# Redesigning a minibinder for human acetyl-CoA carboxylase 1

Our target is the biotinyl-binding domain of human acetyl-CoA carboxylase 1: FEKENDPSVMRSPSAGKLIQYIVEDGGHVFAGQCYAEIEVMKMVMTLTAVESGCIHYVKRPGAALDPGCVLAKMQ

We start from this 85-residue minibinder: SRNRRAHERIIRLLRRAVEKYRDPKDAARAFRRIVRRAGTRYIPERVYKILEHDANAILSKNASSEDLFRALRSLYRFAARMLRQ

Predicted starting complex, target first:
Amino acid sequence: FEKENDPSVMRSPSAGKLIQYIVEDGGHVFAGQCYAEIEVMKMVMTLTAVESGCIHYVKRPGAALDPGCVLAKMQ
Amino acid sequence: SRNRRAHERIIRLLRRAVEKYRDPKDAARAFRRIVRRAGTRYIPERVYKILEHDANAILSKNASSEDLFRALRSLYRFAARMLRQ
């Protein structure tokens, strides 16, 4: 099994819907910065980056999210 | 409406803050000052929290001028998008 705590991989904490990205694909974020908004139980949550780097998204806004699914990777 | 004019003014001030300074920390401080002066009276509370949080994160980081400006420009584009809705 892959390690669960890879800081370069950003995952959804819950089921929901991806609303939008705050930072553009390939853009730079710092650890702790907001990078996305998701909808969970009709509420908007912001997600923060685990580590700094250039972010690369694997899902598009509007996508349905499962708990733990990958949203983005740092490079 | 009154909020539309305030939003356009805030967007212009934020853009100027990002473009005026050679030092990205000065730009981020000016950006944060504008956000704080506008407050939640004119900036929706959810958007306000993101803008303040990320401006503070940019201010706390030791990074290249290029990376700091890239992060601040992304934050500006988000602010402009949200306030024009």
């Amino acid at each position: 099994f892959e390690k669960e705590n890879d800081p370069s991989v950003m995952r959804s904490p819950s089921a929901g819907k991806l609303i939008q990205y705050i930072v553009e694909d390939g853009g730079h974020v710092f650890a702790g910065q907001c990078y996305a908004e998701i909808e969970v139980m009709k509420m908007v949550m912001t997600l923060t980056a685990v580590e700094s780097g250039c972010i690369h998204y694997v899902k598009r806004p509007g996508a349905a999210l499962d708990p733990g699914c990958v949203l983005a990777k740092m490079q | 409406s009154r909020n539309r004019r305030a939003h356009e003014r805030i967007i212009r001030l934020l853009r100027r803050a990002v473009e005026k300074y050679r030092d990205p920390k000065d730009a981020a401080r000016a950006f944060r000052r504008i956000v704080r002066r506008a407050g939640t009276r004119y900036i929706p509370e959810r958007v306000y929290k993101i803008l303040e949080h990320d401006a503070n994160a940019i201010l706390s980081k030791n990074a290249s001028s290029e990376d700091l400006f890239r992060a601040l420009r992304s934050l500006y584009r988000f602010a402009a998008r949200m306030l024009r809705q």

Let's begin with the site. Binder helices 3 and 4, with their connecting loop, lie across the target's strands and loops. Several binder side chains gather around target F30. Helix 3 meets target G32, Q33 and C34, while helix 4 reaches target Q20, I22, E24 and H28.

Every structure and outcome here is computed, and none has been measured. Each round makes replacements in the binder that is currently the running best.

## Round 1: K61D+S74L

My prediction is that K61D+S74L weakens binding greatly. In the binder's loop, K61 rests on target F30 and hydrogen-bonds to the target's A31 backbone. On helix 4, S74 hydrogen-bonds to target E24. Leucine cannot make that bond, and aspartate is short and acidic, but the variant has no reliable pose to tell us which matters. We keep the starting design.

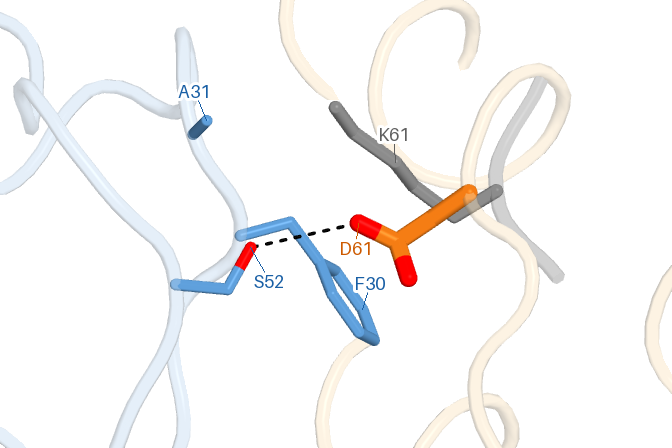
K61D near target F30 and A31, with the old side chain gray, the new one orange and target residues blue. Throughout, dashed lines are the polar contacts of just the one model drawn; the text follows the consensus of the predictions, so the two can differ.

## Round 2: R81M+M82H

With R81M+M82H, the binder is predicted to bind less readily. On helix 4, R81 hydrogen-bonds to target Q20 and the target's Y21 backbone, whereas methionine only grazes Q20. H82 gains a bond to Q20, but binder H53 loses its bond to target G32. The trade seems unfavorable, and we drop it.

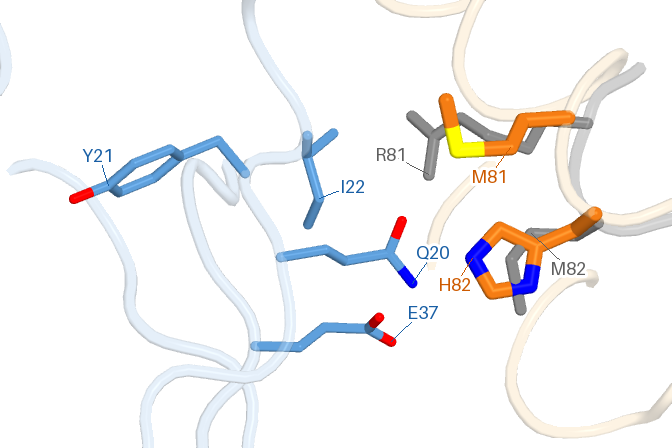
R81M+M82H with target Q20, Y21, I22 and E37.

## Round 3: D54N+M82F

D54N+M82F is expected to improve binding greatly. On helix 3, asparagine keeps aspartate's contacts with target Q33 and C34, including the C34 backbone hydrogen bond. F82 makes no lasting contact, where methionine only brushes target Q20. The contacts don't explain the gain, though a neutral amide may be easier to bury than a charge. Both replacements enter the running best.

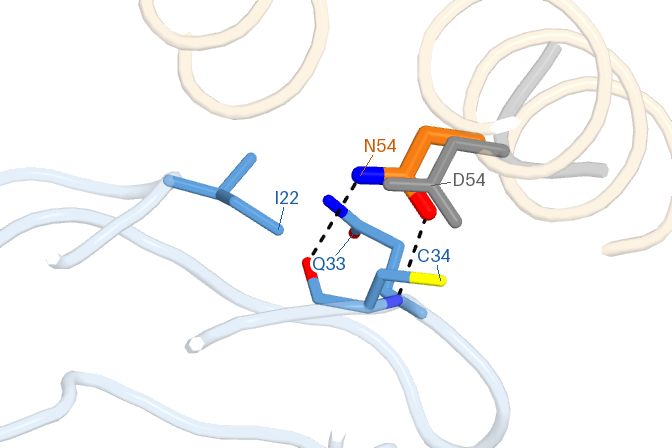
D54N with target I22, Q33 and C34.

## Round 4: K61E+S64P

For K61E+S64P, the computed verdict is neutral. E61 still leans on target F30 but loses the bond to target A31, suggesting that bond is dispensable. Loop position 64 stays off the target either way. The running best stands.

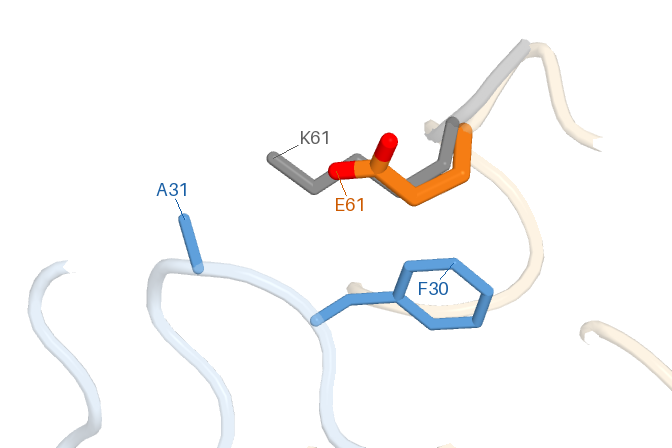
K61E with target F30 and A31.

## Round 5: N54V+R77H+R81H

The binder carrying N54V+R77H+R81H falls far below the running best in predicted binding. The original residues supply hydrogen bonds to target C34, Q20 and Y21, plus R77's salt bridge to target E24. Losing that polar chemistry is a plausible cause, but the new pose is too uncertain to interpret. We keep none of the three.

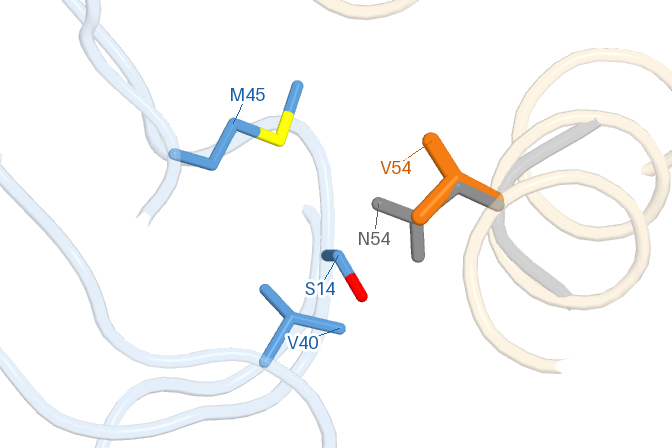
N54V, with the old binder laid onto the new pose, near target S14, V40 and M45.

## Round 6: H53Q+K61A+R70K

The modelled effect of H53Q+K61A+R70K on binding is positive. Q53 preserves the bond to the target's G32 backbone. A61 touches target F30 without bonding to target A31. On helix 4, K70 keeps the contacts with target G26 and H28 and adds target G27. Binder I50 also regains target C34. The fit may be snugger, though no single replacement can take the credit. All three carry forward.

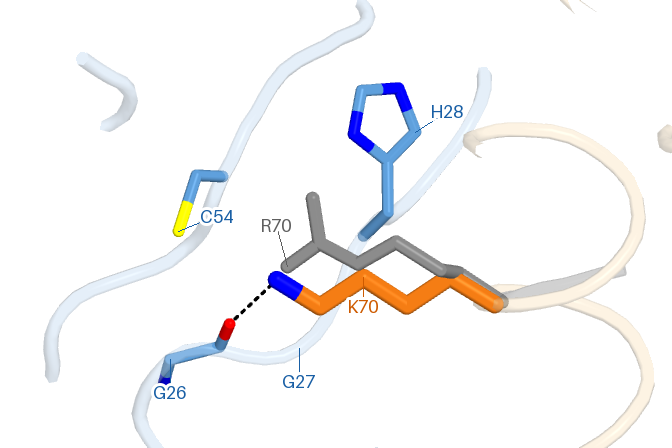
R70K with target G26, G27 and H28.

## Round 7: Q53S+R81H

I expect Q53S+R81H to weaken binding. S53 loses the backbone bond to target G32, and H81 loses the bonds to target Q20 and Y21. Both new side chains are polar, but probably too short to reach these partners. We set them aside.

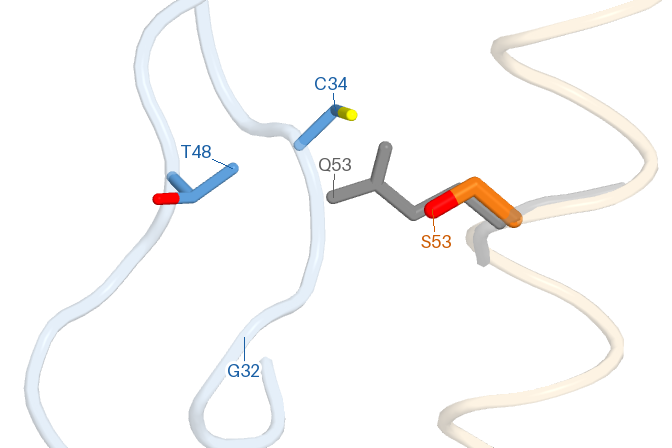
Q53S with target G32, C34 and T48.

## Round 8: A57V+S64P+K70R

With A57V+S64P+K70R, the binder is predicted to bind about as before. On helix 3, the larger V57 adds contact with target F30, while R70 gives up target G27 and P64 stays clear of the interface. These changes may cancel or simply matter little. The running best stays.

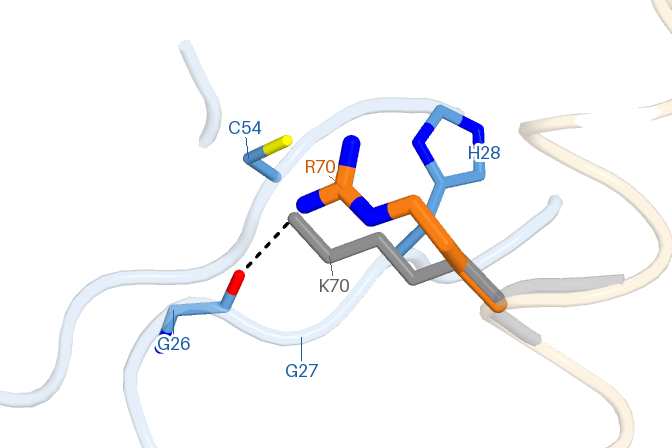
K70R with target G26, G27 and H28.

## Round 9: A57V+F69R

A57V+F69R is expected to leave binding about as it is. V57 again reaches target F30, as does binder D67, while position 69 on helix 4 has no stable contact before or after. More packing around F30 apparently offers little, and neither replacement is kept.

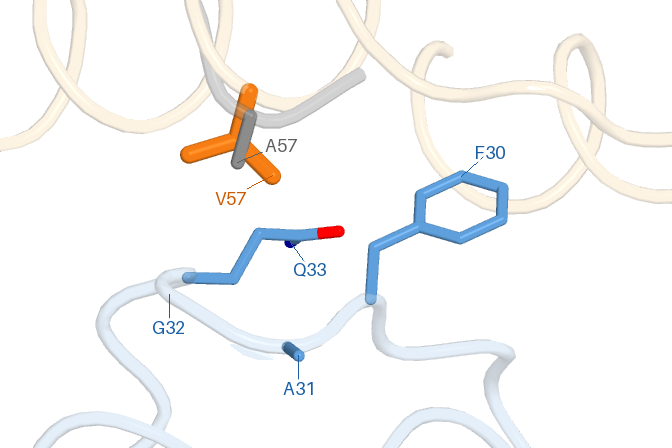
A57V with target F30, G32 and Q33.

## Round 10: A57V+K70R

For A57V+K70R, the computed verdict is a slight loss. Valine adds target F30, but R70 retains only target H28, losing the target's G27 contact and G26 backbone bond. That bond survives the same replacement in round 8, so I read this cautiously. We keep A57 and K70.

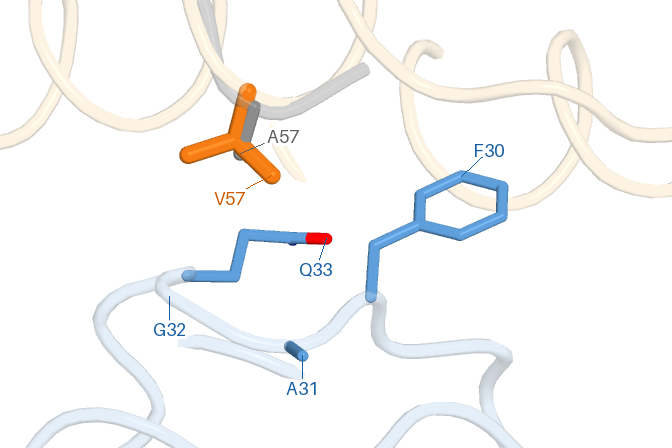
A57V beside target F30, A31, G32 and Q33.

## Round 11: N54Y+R81E

The binder carrying N54Y+R81E greatly underperforms the running best in modelled binding. No dependable pose emerges, so we can only speculate. Tyrosine may crowd target Q33 and C34, and glutamate cannot donate arginine's hydrogen bonds to target Q20 and Y21. We discard both.

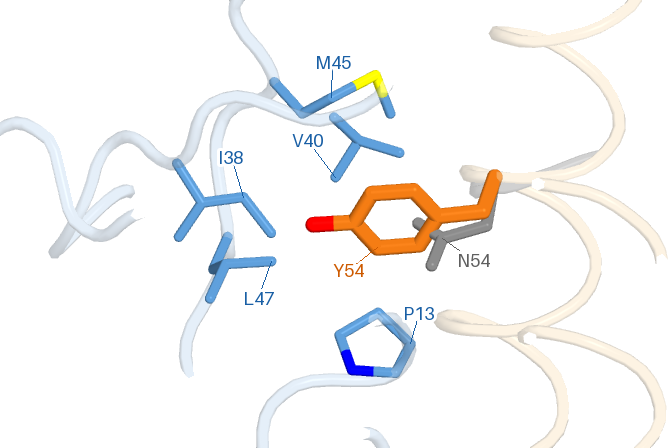
N54Y, with the old binder laid onto the new pose, near target P13, I38, V40, M45 and L47.

## Round 12: A28I+K70R

The predicted effect of A28I+K70R is neutral. Binder position 28, on helix 2, stays off the interface. R70 loses target G27 but holds target G26 and H28, suggesting either long, basic side chain can serve. The running best is unchanged.

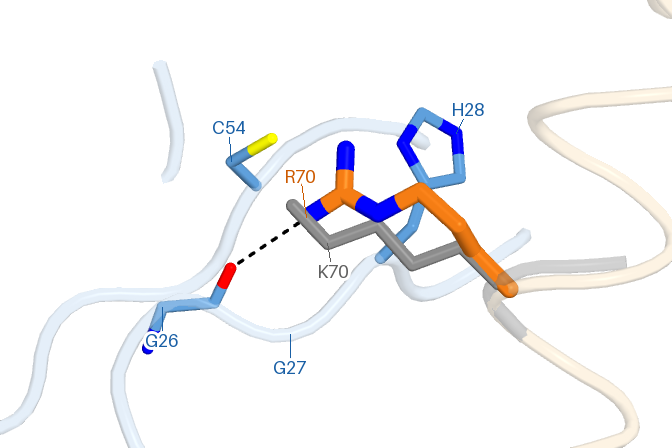
K70R beside target G26, G27 and H28.

## Round 13: K70S+R81S

My prediction is that K70S+R81S weakens binding. S70 loses the bond to target G26 and only skims target H28, while S81 lets go of target Q20 and Y21. Serine probably lacks the reach, though we can't divide the cost between positions. Neither carries forward.

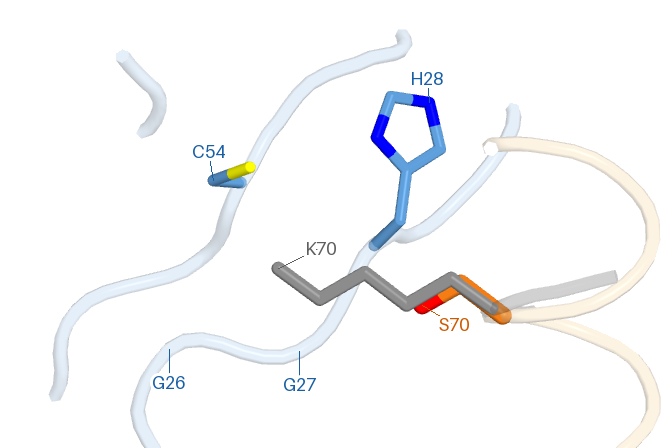
K70S with target G26, G27 and H28.

## Round 14: Q53H+F82Q

With Q53H+F82Q, the binder is predicted to bind slightly more readily. The restored H53 keeps glutamine's contacts with target G32 and C34, although binder I50 loses C34. Q82 hydrogen-bonds to target Q20, where phenylalanine has no steady partner. That bond may help, but it isn't tested alone. This becomes the running best.

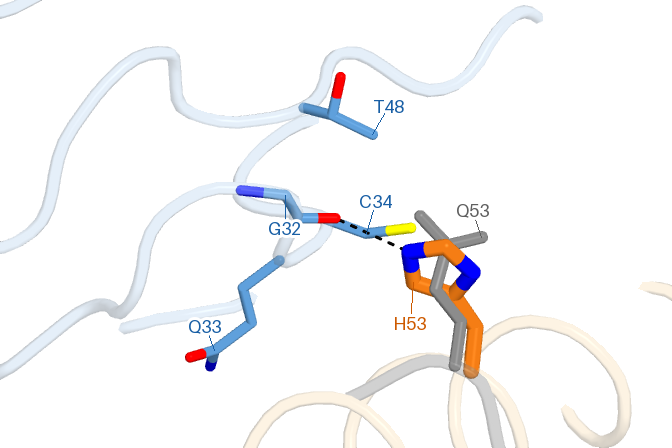
Q53H with target G32, Q33 and C34.

## Round 15: F78H+R81V

F78H+R81V is expected to leave binding roughly unchanged. On helix 4, histidine's ring takes over phenylalanine's contact with target I22. V81 loses the bonds to target Q20 and Y21, yet the pair shows no clear cost. Perhaps binder Q82 now compensates, or H78 does; the contacts don't settle it. We retain F78 and R81.

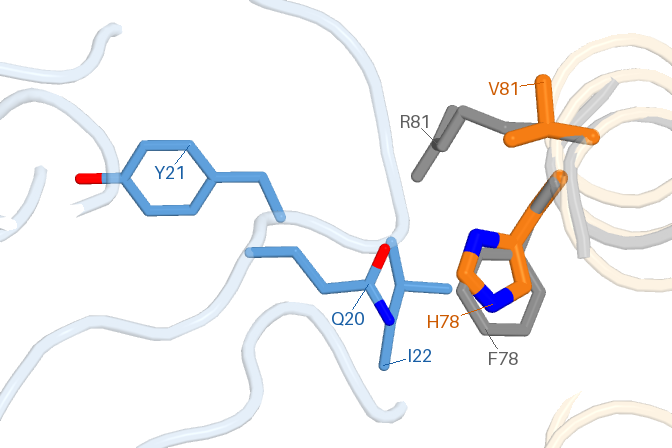
F78H+R81V with target Q20, Y21 and I22.

## Round 16: L68W+R77Y

For L68W+R77Y, the computed verdict is a loss. On helix 4, W68 sits against target F30 as leucine does, while Y77 gives up the salt bridge to target E24. I suspect the missing charge pair, although tryptophan's bulk could contribute. We drop both.

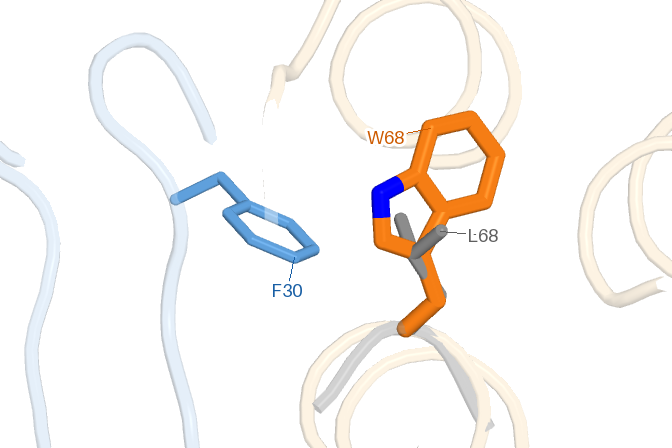
L68W with target F30.

## The design with D54N+K61A+R70K+M82Q

The overall best comes from round 14. It is predicted to bind far better than the start, with a confidently modelled interface.

Its sequence is: SRNRRAHERIIRLLRRAVEKYRDPKDAARAFRRIVRRAGTRYIPERVYKILEHNANAILSANASSEDLFKALRSLYRFAARQLRQ

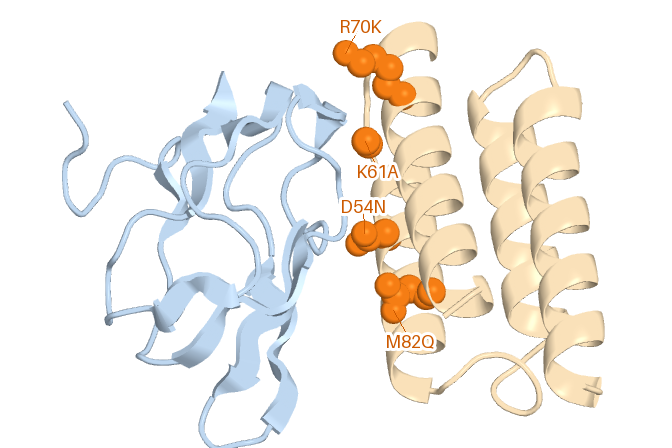
The final complex, with the target pale blue, the binder pale orange and side chains that differ from the start as orange spheres.

So what does this target want? The predictions favor a nonpolar cradle for target F30, built from binder I58, A61, A63, L68 and A71, with binder I50 and F78 covering target I22. Alanine suffices at 61, and variants with more bulk at 57 or 68 bring no gain.

Around that patch, they favor polar side chains with enough reach. On the binder, that means histidine or glutamine at 53 for target G32, lysine or arginine at 70 near target H28, and S74 and R77 for target E24. Neutral N54, facing target C34, arrives with the largest gain, though paired with another replacement. Binder R81 and Q82 both engage target Q20, and R81 proves replaceable only in the variant that also has Q82 and H78.

The predictions argue against serine at 53 or 70, valine or tyrosine at 54, and removing the partners of target E24. Each of those warnings comes from combined replacements, so each remains an inference.